User: The target is an HPt domain-containing protein from Desulfosporosinus.

Target sequence: MNFTCRYDLKGFSNELGLPLKDMADLFSELIKEIKGELLEARNVLETRNLESLKQINHNIKGISANYRILDLYEQSCQISNALKISCDNQTLQSLFDNLFLTFESAVQEIIAFFAHEGIDISQ

Starting antibody Fv: VH: QVQLVQSGAEVKKPGASVKVSCKGSGYRFTFSGMHWVRQAPGQRLEWIGEIIPLVKKGKYNQKFKGRVTLTVDISASTAYMELSSLRSEDTAVYYCARLPYSGLVGMEIWGQGTLVTVSS VL: DVVMTQSPLSLPVTPGEPASISCRSSQSLLHENFGTFLNWYLQKPGQSPQLLIYGASNRASGVPDRFSGSGSGTDFTLKISRVEAEDVGVYYCMQNLQSPLTFGQGTKVEIK

Predicted starting complex, target first:
């Protein structure tokens, strides 16, 4: 079983000074928070509330940076730039769809990492 | 709106302990880290430590190791900082402060401060 | 610990003139992937500190655009393009890359 993770979660555990079990609890809540923001973004895109989209993306960007989820952070930066130049709704929809796909992939990697360490955070 | 409201001023004698409370409202208390910072008269801001309410663990400035305990009451959305074996140099205004997403990004919200006076 | 050094420590200003405050860190504040972990705060007389700049150059919500931050690595600057009377107080830089979090000495900005 070849088991690689795109994110250096052991290194981040050392940065935080938290054992992996506590970090797993933190990431479980993180996953719930980002998922809620992304689902709200889909709803807000349908009603075209650009100010809410800016706030949602700001939150995801901050969470991603603070928890070292690099690809999610980078895509949130792209969305920030698109919002500054008032991209059309189809472009914004495409960017948020890609963000959601990246999030789903990140979640699978994080779950797999903790499972490899003997910790179940799937839920 | 996000608010942090601290307990009132305290006057203590050397050797005593003080416990300052910080009640948060308008945000997810369990998720955000709570920081404690003090400022002695005429001095710079000094970081005491942080606690992450969800895991009830945090980091402490080594300067205060063994004298500071950070705790939380999640049901009351309240963080506590207890400083023991007080000395006159512990006289300061003590602040709680929240980083919405711990680290790089986000608005920082500060409590109003709690003056602790340690006089012999 | 990362030592944060501000200059000047006292900055008398005339309203309408520019002002500049330097902050130097004893170690790089640049994270390989997530930017620079340098913040600026203003503590107005009798108030709690308030965040002005995060990530070296990003203005916090509600902060006027006359405030700007720059720098990277170990050398940072806060600029006020046109000082207003309400800008008086003590300005602090702070690093949040490494524990313990550390502040500069402060720069007291006051009207001449």

All structures and binding outcomes here are computed predictions, not measurements.

Numbering each chain sequentially, with H: for heavy, L: for light and target residues unprefixed, what happens with H:tyrosine 101 to serine, H:glycine 106 to histidine and L:histidine 31 to valine?

Expert: This mutant ranks far worse than the starting design, which remains the reference. H:Tyr101 originally lies against Asn59, Gly62 and Ile63, while L:His31 grazes Arg68 and H:Gly106 has no lasting contact. Losing the aromatic ring may matter, but the mutant cannot be placed reliably and no mutation is isolated.

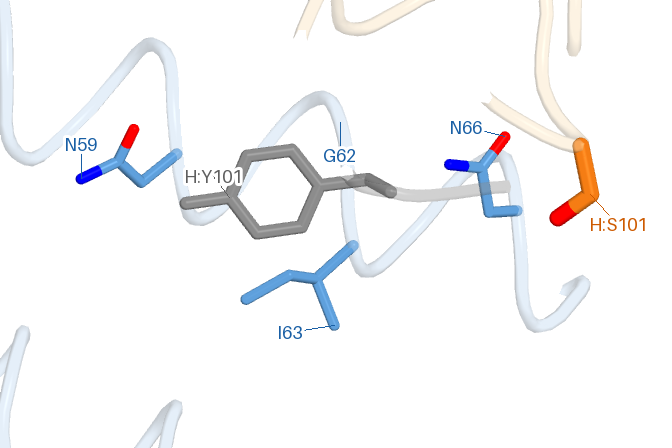
H:tyrosine 101 to serine, overlaid on the reference pose near Asn59, Gly62 and Ile63, with the old side chain gray, the new orange and target residues blue. Only one of the repeated predictions is pictured each time, with dashes for its possible hydrogen bonds; the discussion ignores those that don't recur across predictions.

User: What about H:leucine 54 to valine, H:tyrosine 101 to arginine and H:glycine 103 to tyrosine?

Expert: The combination is predicted to be neutral, so the reference stays. In CDR-H2, H:Val54 keeps Leu26 and trades Asp25 for Glu29. In CDR-H3, H:Arg101 leaves the tyrosine's partners for Leu16 and Asn66, hydrogen-bonding to the latter through its backbone. H:Tyr103 loses glycine's faint contact with Asn66. Gains and losses may cancel.

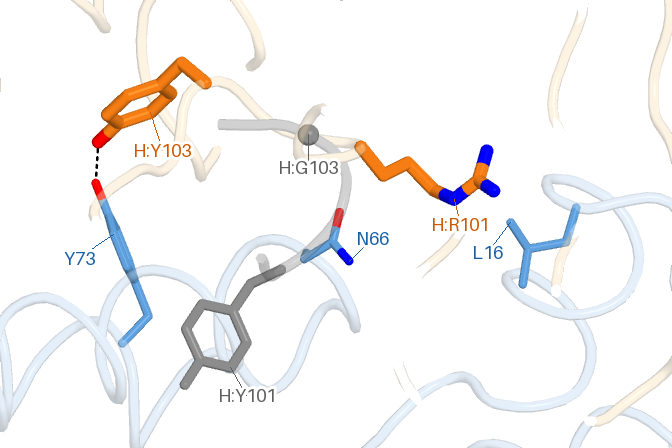
H:tyrosine 101 to arginine and H:glycine 103 to tyrosine, with Leu16, Asn66 and Tyr73.

User: And H:lysine 59 to tryptophan with H:serine 102 to asparagine?

Expert: Computed binding goes down sharply. H:Lys59 normally hydrogen-bonds to the Glu15 backbone and rests against Leu16, whereas H:Ser102 has no consistent partner. A rigid indole may be unable to replace the flexible lysine, though the mutant's placement is uncertain.

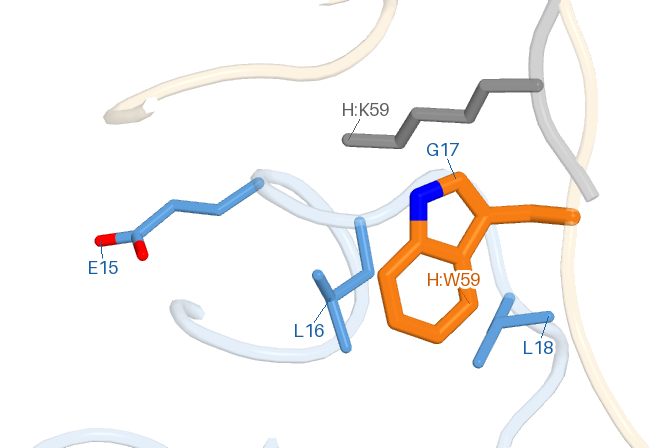
H:lysine 59 to tryptophan beside Glu15, Leu16, Gly17 and Leu18.

User: How do H:arginine 28 to lysine, H:lysine 57 to tryptophan and H:leucine 104 to asparagine fare?

Expert: They rank far worse, with no dependable pose. The reference has salt bridges from H:Arg28 to Glu33 and H:Lys57 to Asp22, while H:Leu104 only skims the target. Lysine preserves the first charge, but tryptophan removes the second, plausibly contributing to the loss.

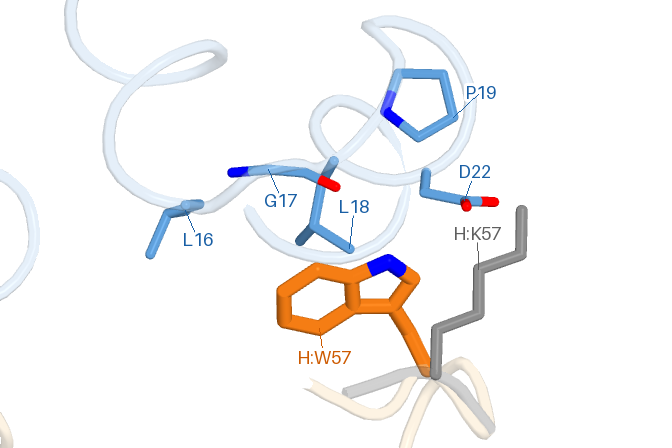
H:lysine 57 to tryptophan, overlaid near Leu18, Pro19 and Asp22.

User: What does L:phenylalanine 37 to leucine do?

Expert: It is predicted to be deleterious. This CDR-L1 ring only brushes Arg68, and the mutant has no trustworthy pose, so the contacts leave the drop unexplained.

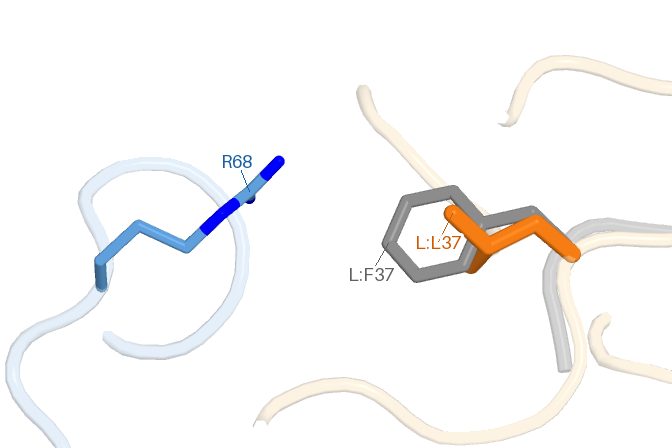
L:phenylalanine 37 to leucine, overlaid beside Arg68.

User: And H:phenylalanine 31 to tyrosine with H:glycine 103 to proline?

Expert: Computed binding falls steeply, and no clear arrangement emerges. H:Phe31 in CDR-H1 nestles against Glu29, Leu30 and Tyr67, and H:Gly103 lightly meets Asn66. Burying a hydroxyl or stiffening CDR-H3 with proline could each be costly.

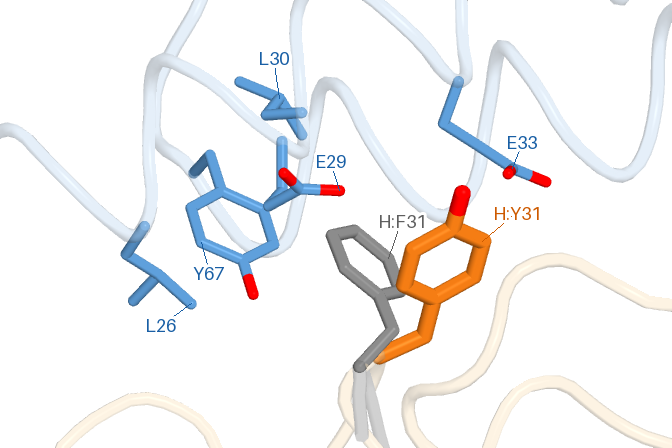
H:phenylalanine 31 to tyrosine, overlaid among Glu29, Leu30 and Tyr67.

User: What about H:valine 105 to aspartate?

Expert: This mutant ranks better and becomes the reference. The CDR-H3 valine has no persistent contact, whereas aspartate just reaches Gly62, Ala65 and Asn66. The pose shifts: the H:Phe31 backbone bonds to Tyr67, H:Tyr101 exchanges Ile63 for Phe12 and Leu16, and L:Phe34 leaves Ala65 and Tyr73. The benefit may owe more to this rearrangement than to aspartate's own contacts.

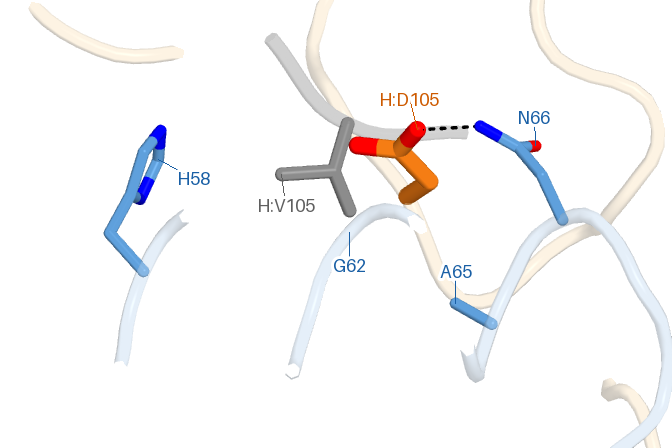
H:valine 105 to aspartate near His58, Gly62, Ala65 and Asn66.

User: How does H:isoleucine 52 to methionine compare?

Expert: It is predicted to be strongly deleterious. H:Ile52 in CDR-H2 sits against Leu18 and Leu26. Methionine is also hydrophobic but longer and unbranched, which suggests that shape matters here, although there is no reliable mutant pose to check.

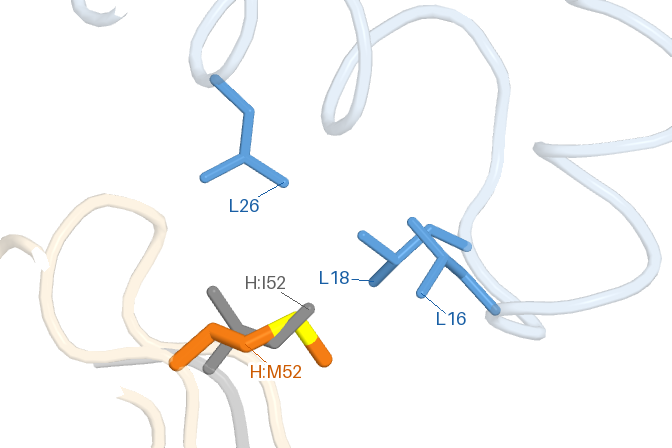
H:isoleucine 52 to methionine among Leu16, Leu18 and Leu26.

User: And H:lysine 57 to threonine, H:tyrosine 101 to arginine and H:leucine 104 to arginine?

Expert: This set ranks far worse, and its geometry is unresolved. In the reference, H:Lys57 pairs with Asp22, H:Leu104 leans on Tyr73, and H:Tyr101 contacts Phe12, Leu16, Asn66 and Tyr67. Since H:Arg101 appears in an earlier neutral mutant, losing the salt bridge or the hydrophobic leucine seems the likelier cause.

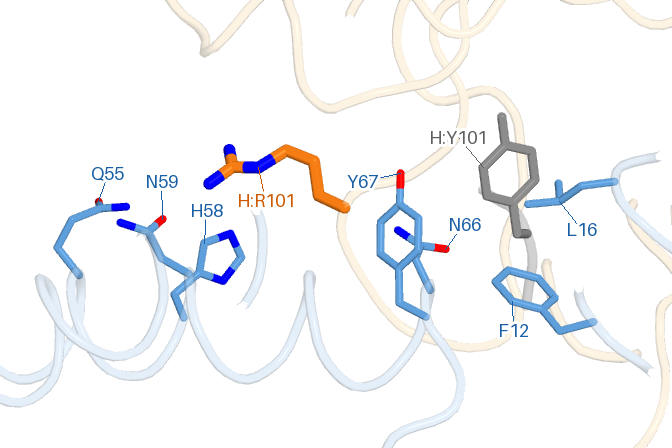
H:tyrosine 101 to arginine, overlaid near Phe12, Leu16, Asn66 and Tyr67.

User: What of H:serine 32 to leucine, H:leucine 54 to valine and H:tyrosine 101 to arginine?

Expert: Computed binding is essentially unchanged, and none is kept. H:Leu32 meets Asn66, where serine only grazes Tyr67, but the shorter H:Val54 loses Leu26. H:Arg101 gives up Tyr67, retains Phe12 and Leu16, and hydrogen-bonds to Asn66. Its long aliphatic stem may partly stand in for the ring.

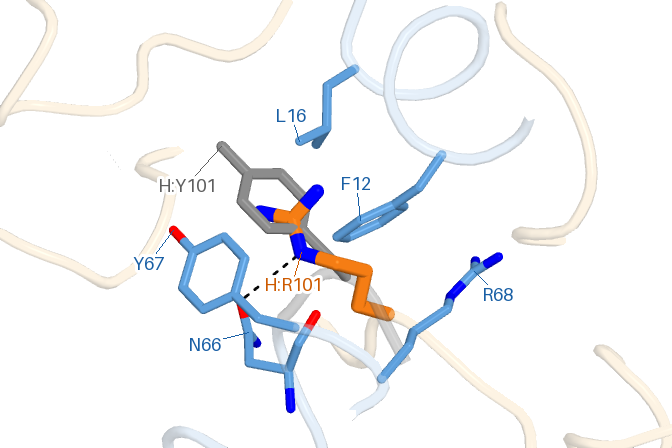
H:tyrosine 101 to arginine with Phe12, Leu16, Asn66, Tyr67 and Arg68.

User: What happens with L:phenylalanine 34 to glycine?

Expert: Computed binding goes down. The CDR-L1 ring covers Arg68 and Leu70, and glycine, lacking a side chain, holds neither. A new hydrogen bond from L:His31 to Glu15 apparently does not compensate.

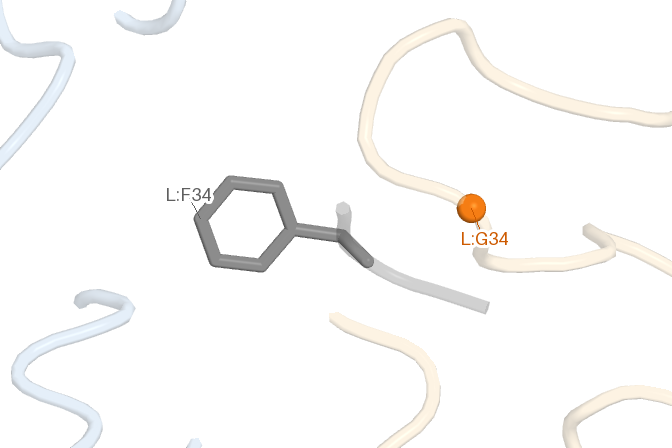
L:phenylalanine 34 to glycine, overlaid on the mutant's pose, with no target residue close enough to draw.

User: And H:tyrosine 101 to arginine, H:methionine 107 to aspartate and L:asparagine 33 to leucine?

Expert: Together they are predicted to be beneficial, and all enter the reference. H:Asp107 hydrogen-bonds to His58, which methionine hardly reaches. L:Leu33 keeps asparagine's contact with Leu70, now as a hydrophobic match. H:Arg101 retains Phe12, Leu16 and its backbone bonds to Asn66 and Arg68, while H:Ser102 gains Ala65. Arginine's earlier neutral combinations point toward the other mutations, but neither is isolated.

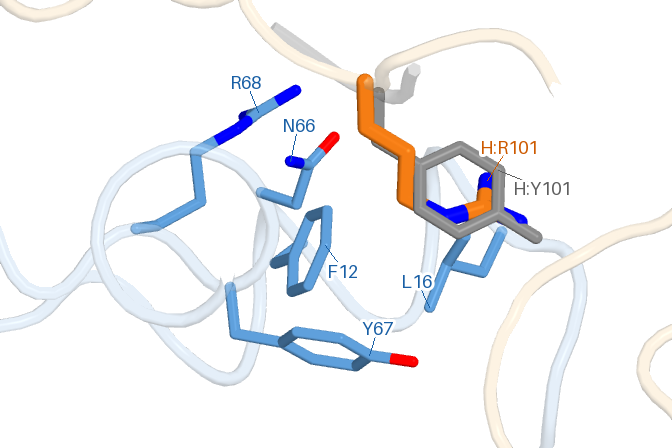
H:tyrosine 101 to arginine amid Phe12, Leu16, Asn66, Tyr67 and Arg68.

User: How about H:isoleucine 52 to valine, H:arginine 101 to isoleucine and L:phenylalanine 34 to tyrosine?

Expert: The mutant ranks far worse. H:Val52 still meets Leu26, and L:Tyr34 still covers Arg68 and Leu70. H:Ile101 adds contact with Asn66 and Tyr67 but loses the backbone bond to Arg68. Elsewhere, H:Ser102 leaves Ala65 and L:Leu33 leaves Leu70. These mixed changes do not fully explain so large a drop.

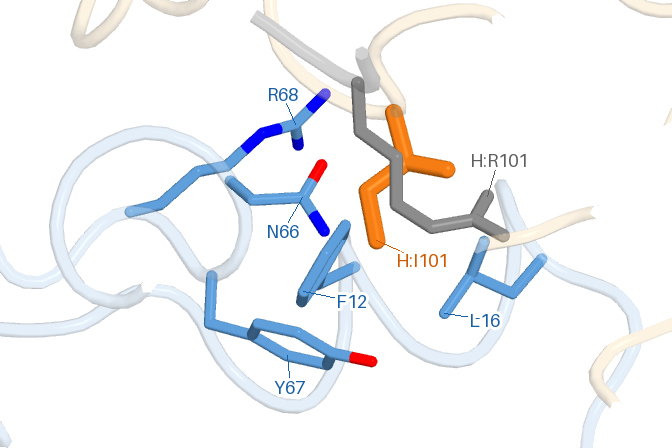
H:arginine 101 to isoleucine with Phe12, Leu16, Asn66, Tyr67 and Arg68.

User: What about H:tyrosine 27 to lysine with H:valine 55 to isoleucine?

Expert: Computed binding goes up, making this the reference. In CDR-H1, H:Lys27 forms a salt bridge with Glu37, where tyrosine has no stable partner. H:Ile55 moves from valine's Leu18 and Asp22 to Asp25 and Leu26, and H:Leu54 gains Leu30 and Glu33. The new charge pair and helix packing may jointly outweigh the lost bridge from H:Arg28 to Glu33.

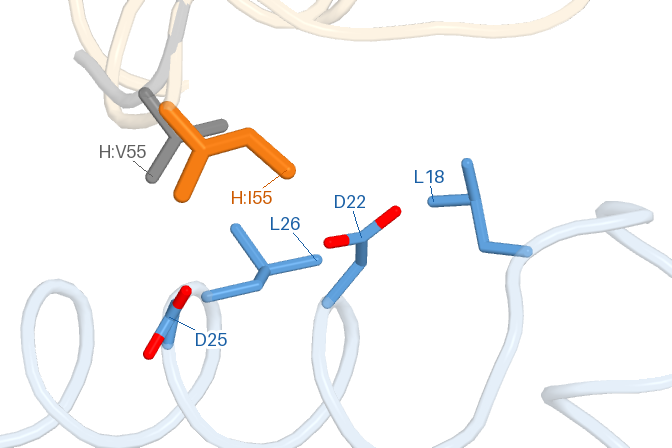
H:valine 55 to isoleucine near Leu18, Asp22, Asp25 and Leu26.

User: And H:arginine 101 to glutamate with H:aspartate 105 to alanine?

Expert: The pair is predicted to be strongly deleterious. H:Glu101 keeps a backbone bond to Asn66 but loses arginine's Leu16 contact and its bond to the Glu15 backbone. H:Ala105 cannot make the hydrogen bond that aspartate now forms with Asn66. A negative charge near Glu15 may also be unfavorable.

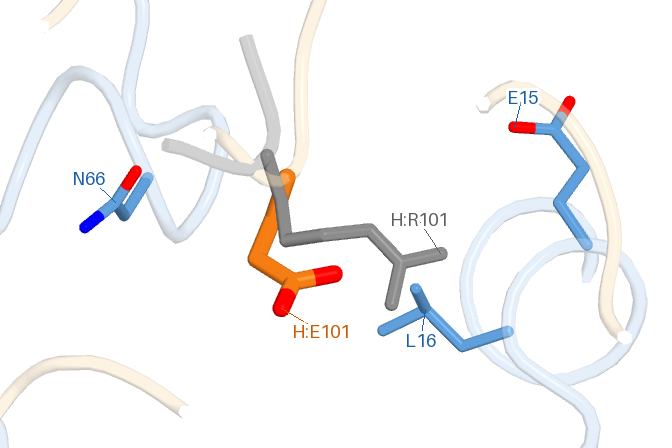
H:arginine 101 to glutamate beside Glu15, Leu16 and Asn66.

User: Which design ranks best overall?

Expert: The current reference, which ranks far better than the start. It carries H:Lys27, H:Ile55, H:Arg101, H:Asp105, H:Asp107 and L:Leu33, and its interface is confidently predicted.

Its sequence: VH: QVQLVQSGAEVKKPGASVKVSCKGSGKRFTFSGMHWVRQAPGQRLEWIGEIIPLIKKGKYNQKFKGRVTLTVDISASTAYMELSSLRSEDTAVYYCARLPRSGLDGDEIWGQGTLVTVSS VL: DVVMTQSPLSLPVTPGEPASISCRSSQSLLHELFGTFLNWYLQKPGQSPQLLIYGASNRASGVPDRFSGSGSGTDFTLKISRVEAEDVGVYYCMQNLQSPLTFGQGTKVEIK

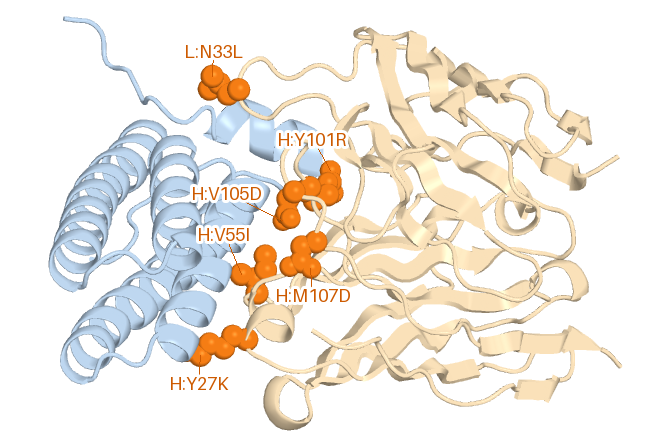
The final complex, with the target pale blue, the binder pale orange and side chains that differ from the start as orange spheres.

User: What does this target want from a binder?

Expert: The predictions favor hydrophobic side chains flanked by positive charges along the target's acidic helix. H:Ile52, H:Leu54 and H:Ile55 gather around Leu26, while H:Lys57 pairs with Asp22 and H:Lys27 with Glu37.

In CDR-H3 they favor hydrogen bonding: H:Asp105 with Asn66, H:Asp107 with His58, and H:Arg101 with the Glu15 backbone, although tyrosine also serves at that position. Among the retained mutations, only H:Asp105 is tested alone. Aromatic and aliphatic residues cover neighboring surfaces, with H:Phe31 on Asn59 and Ile63, H:Leu104 on Tyr73, and L:Leu33 and L:Phe34 on Leu70. CDR-L3 holds Glu15 and Leu16.

The predictions argue against methionine in place of H:Ile52 and against removing the rings of L:Phe34 or L:Phe37. Less certainly, because these come in combinations, they disfavor losing the charge of H:Lys57, tryptophan in place of H:Lys59, and serine, isoleucine or glutamate in place of H:Arg101.